Side-chain changes in a minibinder designed against a PhnB-like protein

The target was a PhnB-like domain-containing protein, modelled with this sequence: MTKLNTYLNFAGNTEEAFNFYKSVFGGEFSSVVRFKDMPMEGVNIPKEDENKILHISLPVGKDNVLMASDSLESLGQKLTQGNNVYISVHPESKEEADRIFNALSAGGTIEMPIADQPWGDYYGSFKDKFGVQWMVDYTYPKAK

The starting design was a minibinder of 64 residues: MRFQIIQLVRRPGGRWEKKRVVVVTTASEEDAQGVADLFHELLSIAHPKLDVRVEVRPDDSAHQ

Predicted complex (target, then binder):
């Protein structure tokens, strides 16, 4: 079965970002691999990069995993952040939507404050303090 | 789960040579593939004149 995973890149601060995401979503990292843990033939990892994240994963909910690595400019990797990709979060309650929106947007830039929207959802959007763009979207239960 | 991450290189047209095998513990094969993909990228940057291949194989848990 085809699977889709979210994979992020950061310019050296992946661990800080993922500690932040863990504080919001809860749970535990399922994988943490640092550059020093993975010797590569013919690649010299600078000492300042050896503790950076080669691969990290944080399960969110039942079937979703956030993953990331640090881009190492010292080794010729290039990272460019765009403004055209969002991660959409769908909380199970309005209370959880408020909690996640307020926690994730802290220190970032709110684009749309979370509120009831004309299409019927409780929705907001923002860029977090690490530059990652999010939507929080709660769909009210249908009337019976 | 334990996975072998296998580094292979060759000069174009040459024979593949296994240079290094590293065992990693990750939650899933998808995590191990993420490690392997980064290996491949960094090795390609470091060795632009070589063909590089990185393979992921289970490290047989029955051996444990």

The site combined target strands, carrying S30, S31, V33, L54, H55 and S57, with a loop running from M38 to V43 and another from L75 to Q77. Target F35 joined them from a helix. The binder faced this surface with its first two strands, its helix and the loop after the helix. All structures and effects on binding described here came from computer prediction, not from experiments. Each mutant was made from the best design up to that point, called the current lead, and compared with it.

The first change, L42→I in the binder's helix, was predicted to boost binding. Leucine had rested against target F35, M40, L75 and Q77. Isoleucine kept M40, L75 and Q77 but exchanged F35 for V43. Nearby, binder L43 settled against target M40 and E41, and binder Q7 gained a hydrogen bond to the backbone of target P39. Since the two side chains are equal in size, the gain probably came from shape, with isoleucine branching closer to the backbone. This mutant became the current lead.

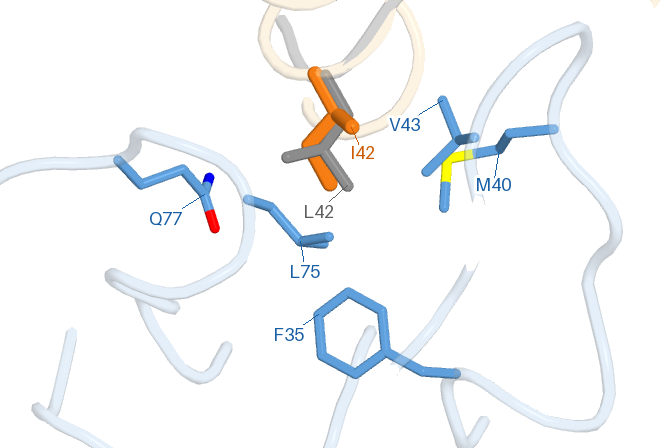
L42→I is shown with the old side chain in gray, the new one in orange, and target F35, M40, V43, L75 and Q77 in blue. Here and below, any dashes link polar atoms that lie close in one sampled model; the description keeps to bonds found in a majority of the models.

I45→L, about a turn further along the helix, was predicted to be neutral. Either side chain lay against target G76 and Q77, which suggested that this spot accepted a medium-sized aliphatic group however it branched. The lead kept I45.

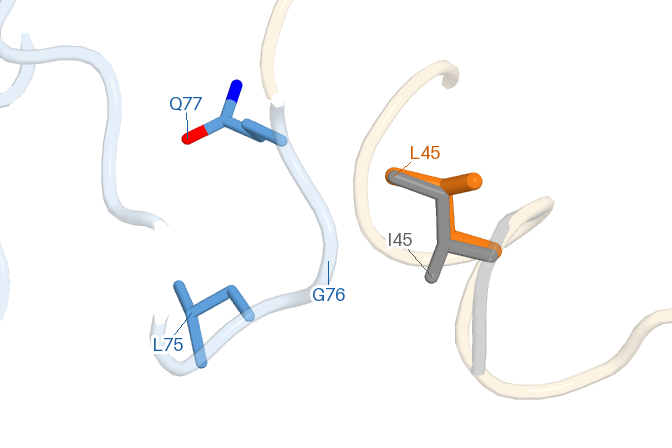
I45→L is shown beside target L75, G76 and Q77.

D31→L, early in the helix, ranked far lower. The aspartate had formed hydrogen bonds with target S31, H55 and S57. Leucine is similar in shape, but its side chain cannot hydrogen bond, so it probably left those polar groups without a partner. The mutant could not be placed reliably on the target, and D31 stayed.

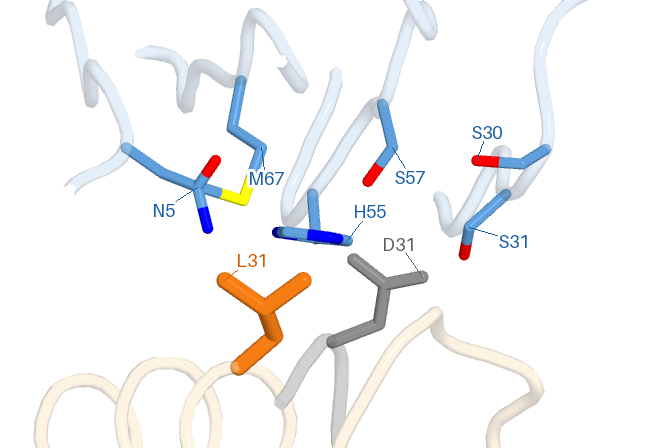
D31→L is shown among target residues including S31, H55 and S57.

H47→K, in the loop after the helix, was predicted to diminish binding. In the current lead, histidine made a hydrogen bond to the backbone of target E41, whereas lysine only grazed target E41 and G42. Other contacts shifted too, with binder Q7 losing its bond to target P39 and binder I5 and V35 meeting target M38. A flexible lysine may have held its donor in place less well than a ring did. The change was dropped.

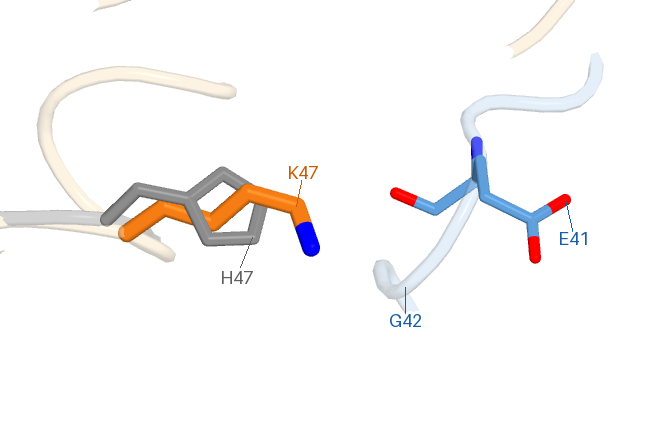
H47→K is shown next to target E41 and G42.

H47→N ranked lower than the current lead. Asparagine can donate a hydrogen bond, yet it hardly reached target E41 and did not reproduce histidine's bond to that backbone. Binder L43 also lost touch with the same residue. Polarity alone was apparently not enough without suitable reach and geometry, and histidine remained.

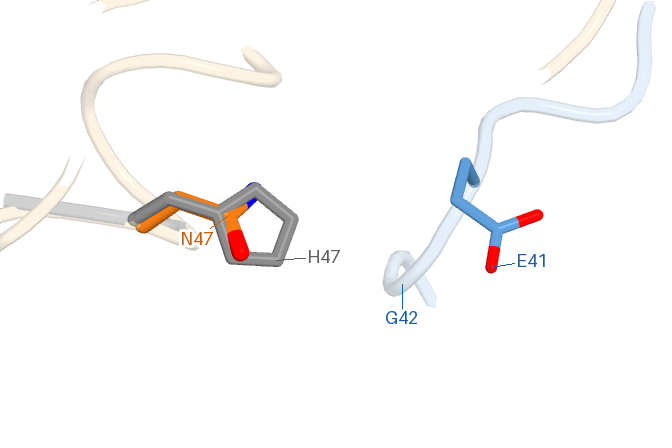
H47→N is shown with target loop residues E41 and G42.

The mutant with R20→K, on the binder's second strand, was predicted to bind more weakly. Arginine had leaned on target P39 and formed a salt bridge with target E41. Lysine kept the proline contact but lost the bridge despite its positive charge, and binder Q7 lost its bond to the target P39 backbone. Arginine's longer reach and broad guanidinium group probably suited this loop better, and it was retained.

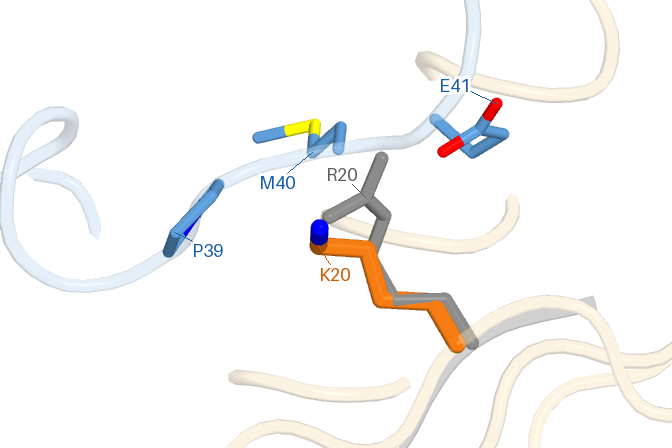
R20→K is shown near target P39, M40 and E41.

K19→N, one position earlier on that strand, was predicted to be deleterious. Both residues touched target E41, so the contacts did not explain the result. Removing a positive charge near a glutamate was one possible cost, although the lysine had made no salt bridge. The lead kept K19.

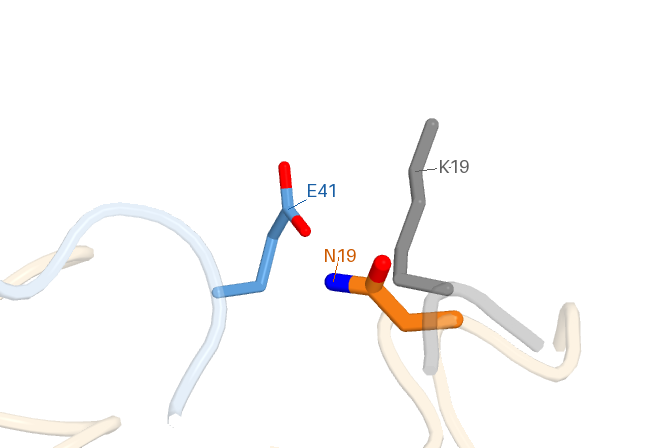
K19→N is shown beside target E41.

R20→Q ranked about level with the current lead. Glutamine stayed against target P39 and replaced the salt bridge with a hydrogen bond to the backbone of target E41. Set beside the lysine result, this suggested that a polar link to that target residue mattered more at binder position 20 than charge did. The change was not carried forward.

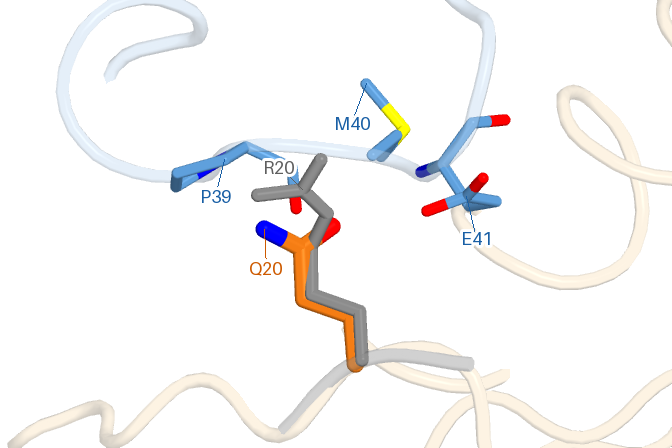
R20→Q is shown with target P39, M40 and E41.

F39→R, in the middle of the helix, was predicted to destabilize the complex greatly. Phenylalanine had nestled among target M38, M40 and L54. Arginine still met the methionines and added a hydrogen bond to the backbone of target P39, but it lost target L54, and binder Q7 lost its own bond to P39. Placing a charge among these nonpolar groups probably cost much more than the new bond repaid. F39 stayed.

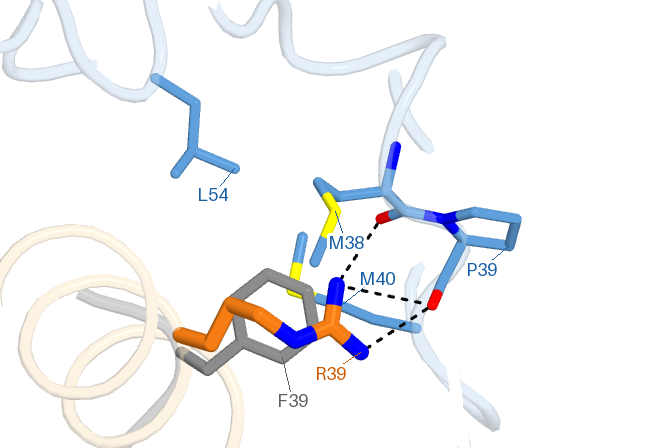
F39→R is shown among target M38, P39, M40 and L54.

A27→I, on the second strand, ranked lower. Like alanine, isoleucine sat against target S30 and made a backbone hydrogen bond to target S31, so no lost contact accounted for the drop. A bulky nonpolar group may simply have fitted poorly beside these serines. Alanine was kept.

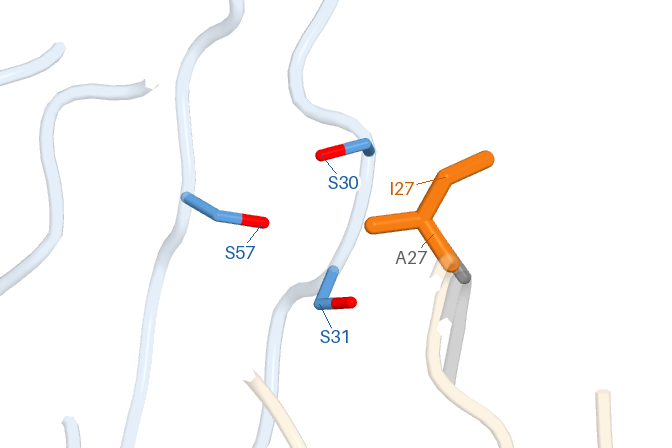
A27→I is shown near target S30, S31 and S57.

I45→S was predicted to diminish binding sharply. Isoleucine had covered target G76 and Q77, while serine made no lasting contact. The losses spread along the helix: binder I42 left target Q77, binder L38 left target F35, and binder D31 lost its hydrogen bond to target H55. A substantial side chain at position 45 therefore seemed to help seat the whole helix, and the lead was unchanged.

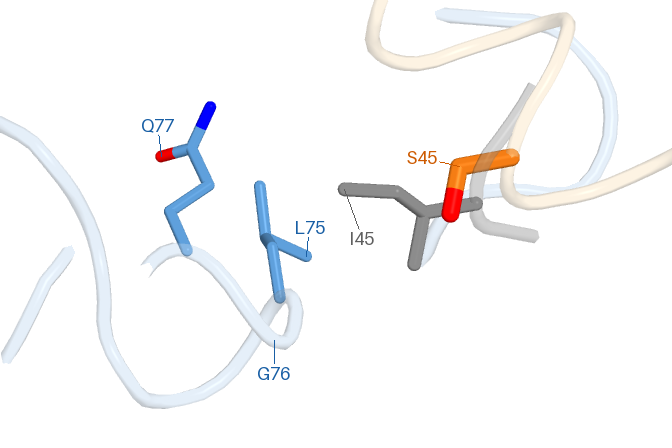
I45→S is shown facing target L75, G76 and Q77.

E41→S, in the binder's helix, was predicted to be neutral. The glutamate had lain against target Q77 and hydrogen bonded to it, whereas serine only brushed it. That bond apparently contributed little, as can happen when water offers equally good partners. The lead retained its glutamate.

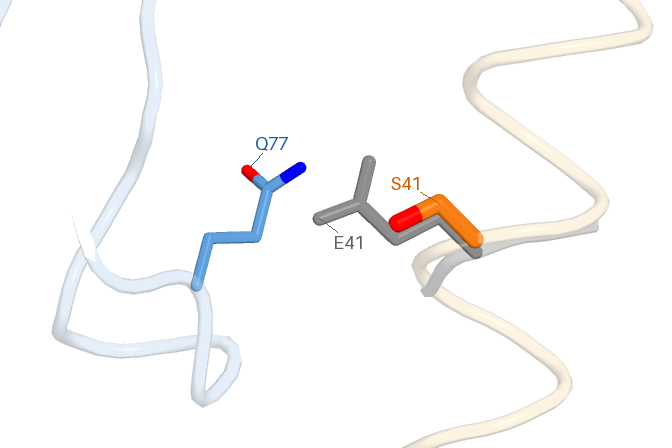
Binder E41→S is shown beside target Q77.

I42→F ranked far lower than the current lead. Isoleucine had fitted between target M40, V43, L75 and Q77, but with phenylalanine no dependable bound arrangement emerged. Both leucine and isoleucine had been accommodated here, so the larger, rigid ring probably exceeded the available space. I42 remained.

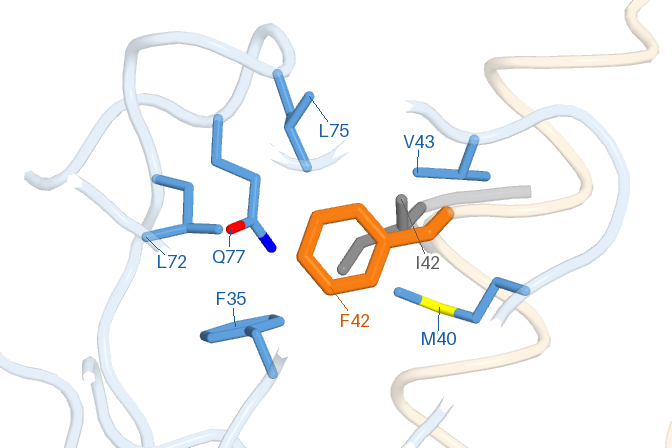
I42→F is shown among target residues including M40, V43, L75 and Q77.

With V35→L in the helix, the binder was predicted to bind more weakly. Leucine kept valine's contacts with target L54 and H55 and also reached target V33. However, binder V24 lost its contact with V33, and binder D31 lost both its packing against target S31 and its hydrogen bond to target H55. The longer side chain seemed to gain ground at its neighbors' expense, and the change was dropped.

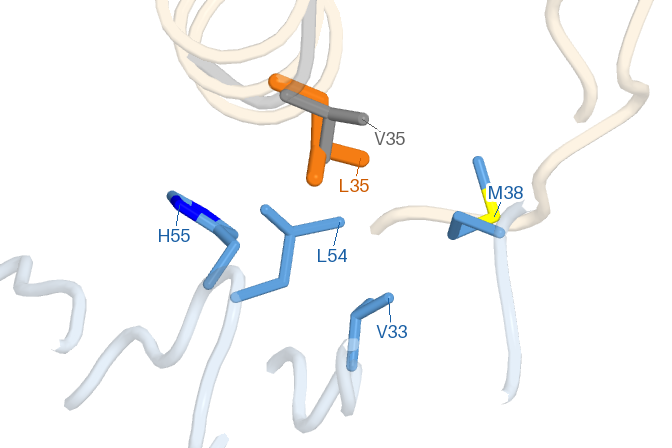
V35→L is shown with target V33, M38, L54 and H55.

I45→Y was predicted to be deleterious. Tyrosine lay on target L75 and G76, giving up the contact with target Q77 that isoleucine and leucine both made. The penalty was smaller than serine's, consistent with a ring that offered some packing but matched this loop less well than an aliphatic group. Isoleucine stayed.

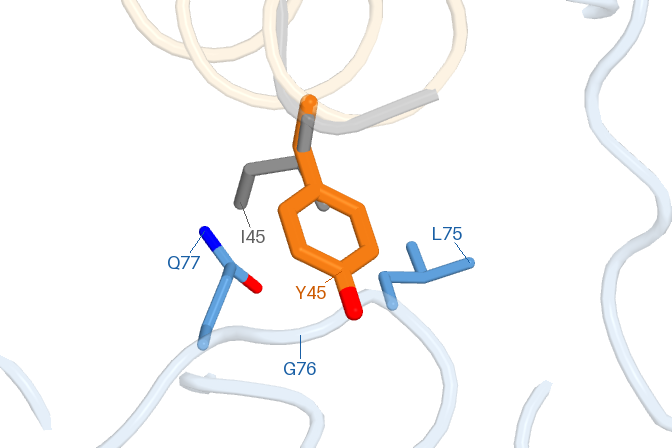
I45→Y is shown next to target L75, G76 and Q77.

L43→P was predicted to destabilize the complex severely. In the current lead, this helix leucine touched target M40 and E41, while the mutant had no trustworthy position on the target. Proline lacks the backbone amide hydrogen that a helix uses for bonding, so it may have distorted the helix as well as removing those contacts. L43 was retained.

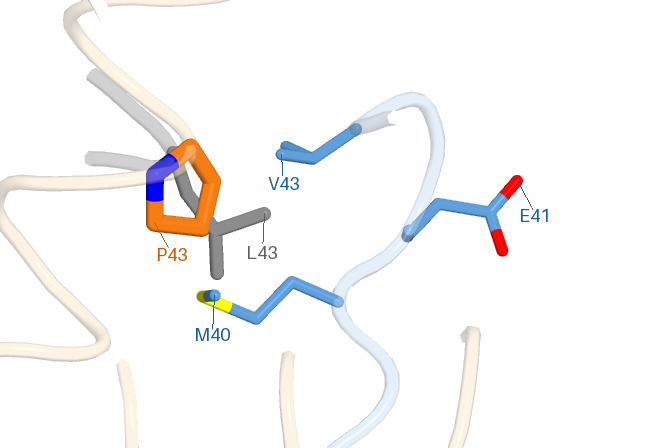
L43→P is shown laid onto the earlier design's pose, near target M40, E41 and V43.

H47→R ranked lower. Arginine only skimmed target E41 and G42, without histidine's bond to the backbone. Among other shifts, the hydrogen bonds from binder Q7 to target P39 and from binder D31 to target H55 disappeared. Lysine, asparagine and arginine had all lost the same bond at position 47, pointing to histidine's geometry as the likely advantage. The lead kept H47.

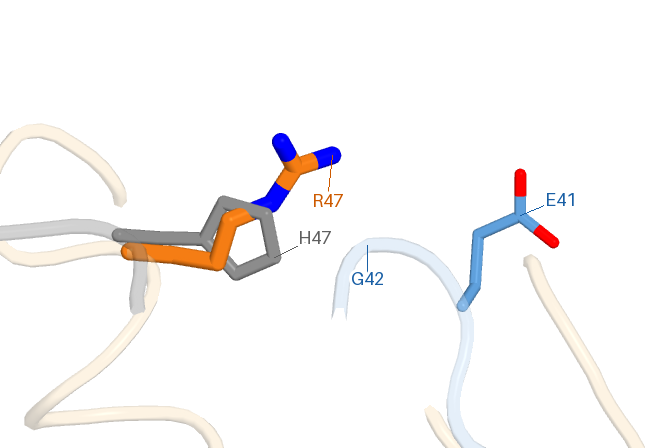
H47→R is shown beside target E41 and G42.

T26→V, on the second strand, was predicted to be beneficial. Both residues rested on target S31, so the contacts offered no explanation. Valine replaces threonine's hydroxyl with a methyl group while keeping the branched shape that suits strands, and it may have been easier to shield from water. This mutant became the current lead, carrying L42→I + T26→V.

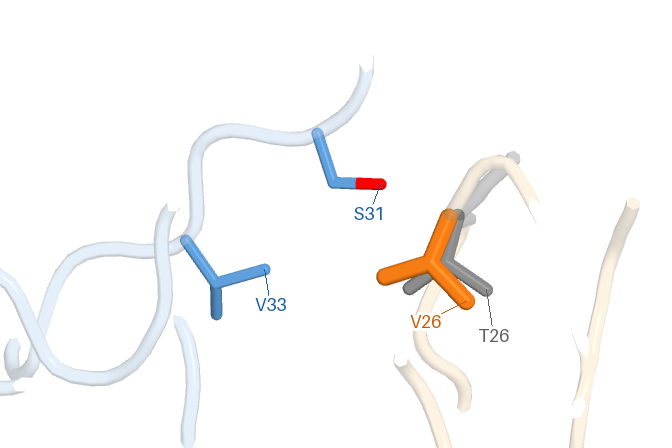
T26→V is shown near target S31 and V33.

The mutant with L38→V, in the helix, was predicted to bind more tightly. Leucine had touched target F35 and L54, whereas valine touched only L54. Losing a contact did not by itself explain a gain, though the smaller side chain may have let the helix sit more comfortably. The change was carried forward.

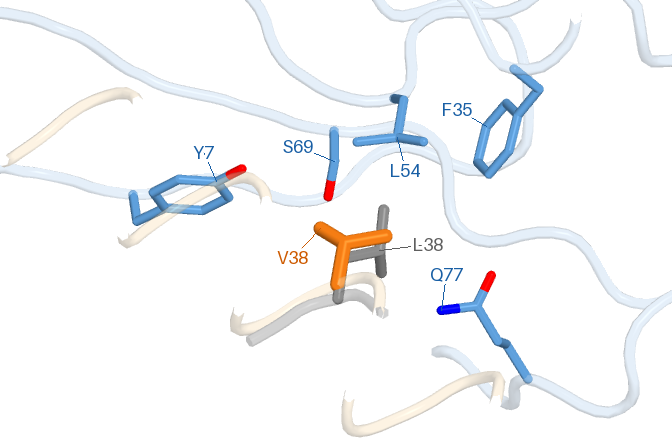
L38→V is shown among target Y7, F35, L54, S69 and Q77.

The best design overall carried T26→V + L38→V + L42→I. It ranked far higher than the start, and its interface was predicted with confidence. Its sequence was: MRFQIIQLVRRPGGRWEKKRVVVVTVASEEDAQGVADVFHEILSIAHPKLDVRVEVRPDDSAHQ

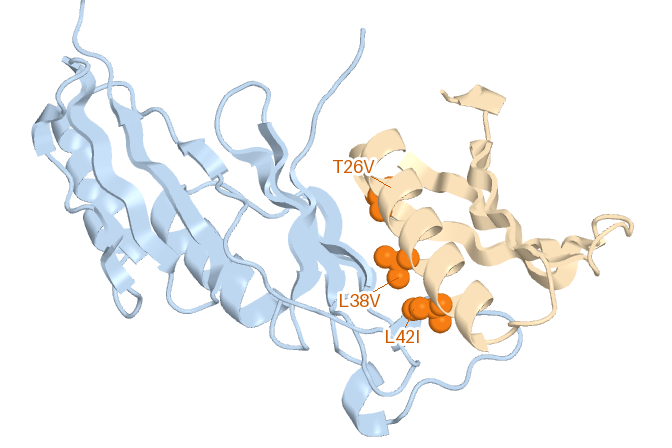
The final complex is shown with the target in pale blue, the binder in pale orange, and the side chains from T26→V + L38→V + L42→I as orange spheres.

Taken together, the predictions favored a helix with a nonpolar face of closely matched size. On the binder, that meant F39 against target M38, M40 and L54, isoleucine at 42 between the target loops, L43 beside target M40, and isoleucine or leucine at 45 over target G76 and Q77. Valine was preferred to leucine at both 35 and 38, near target L54. On the second strand, valine at 26 and a small alanine at 27 suited target S30 and S31.

Around that face, the predictions favored specific polar partners: binder D31 for target S31, H55 and S57, histidine at 47 for the backbone of target E41, and arginine or glutamine at 20 for the same target residue, with lysine at 19 alongside. The binder's own E41 appeared dispensable. The changes most worth avoiding, judged by their predicted cost, were a nonpolar residue at binder position 31, a charge at 39, an aromatic ring at 42, a proline at 43 and a small polar residue at 45.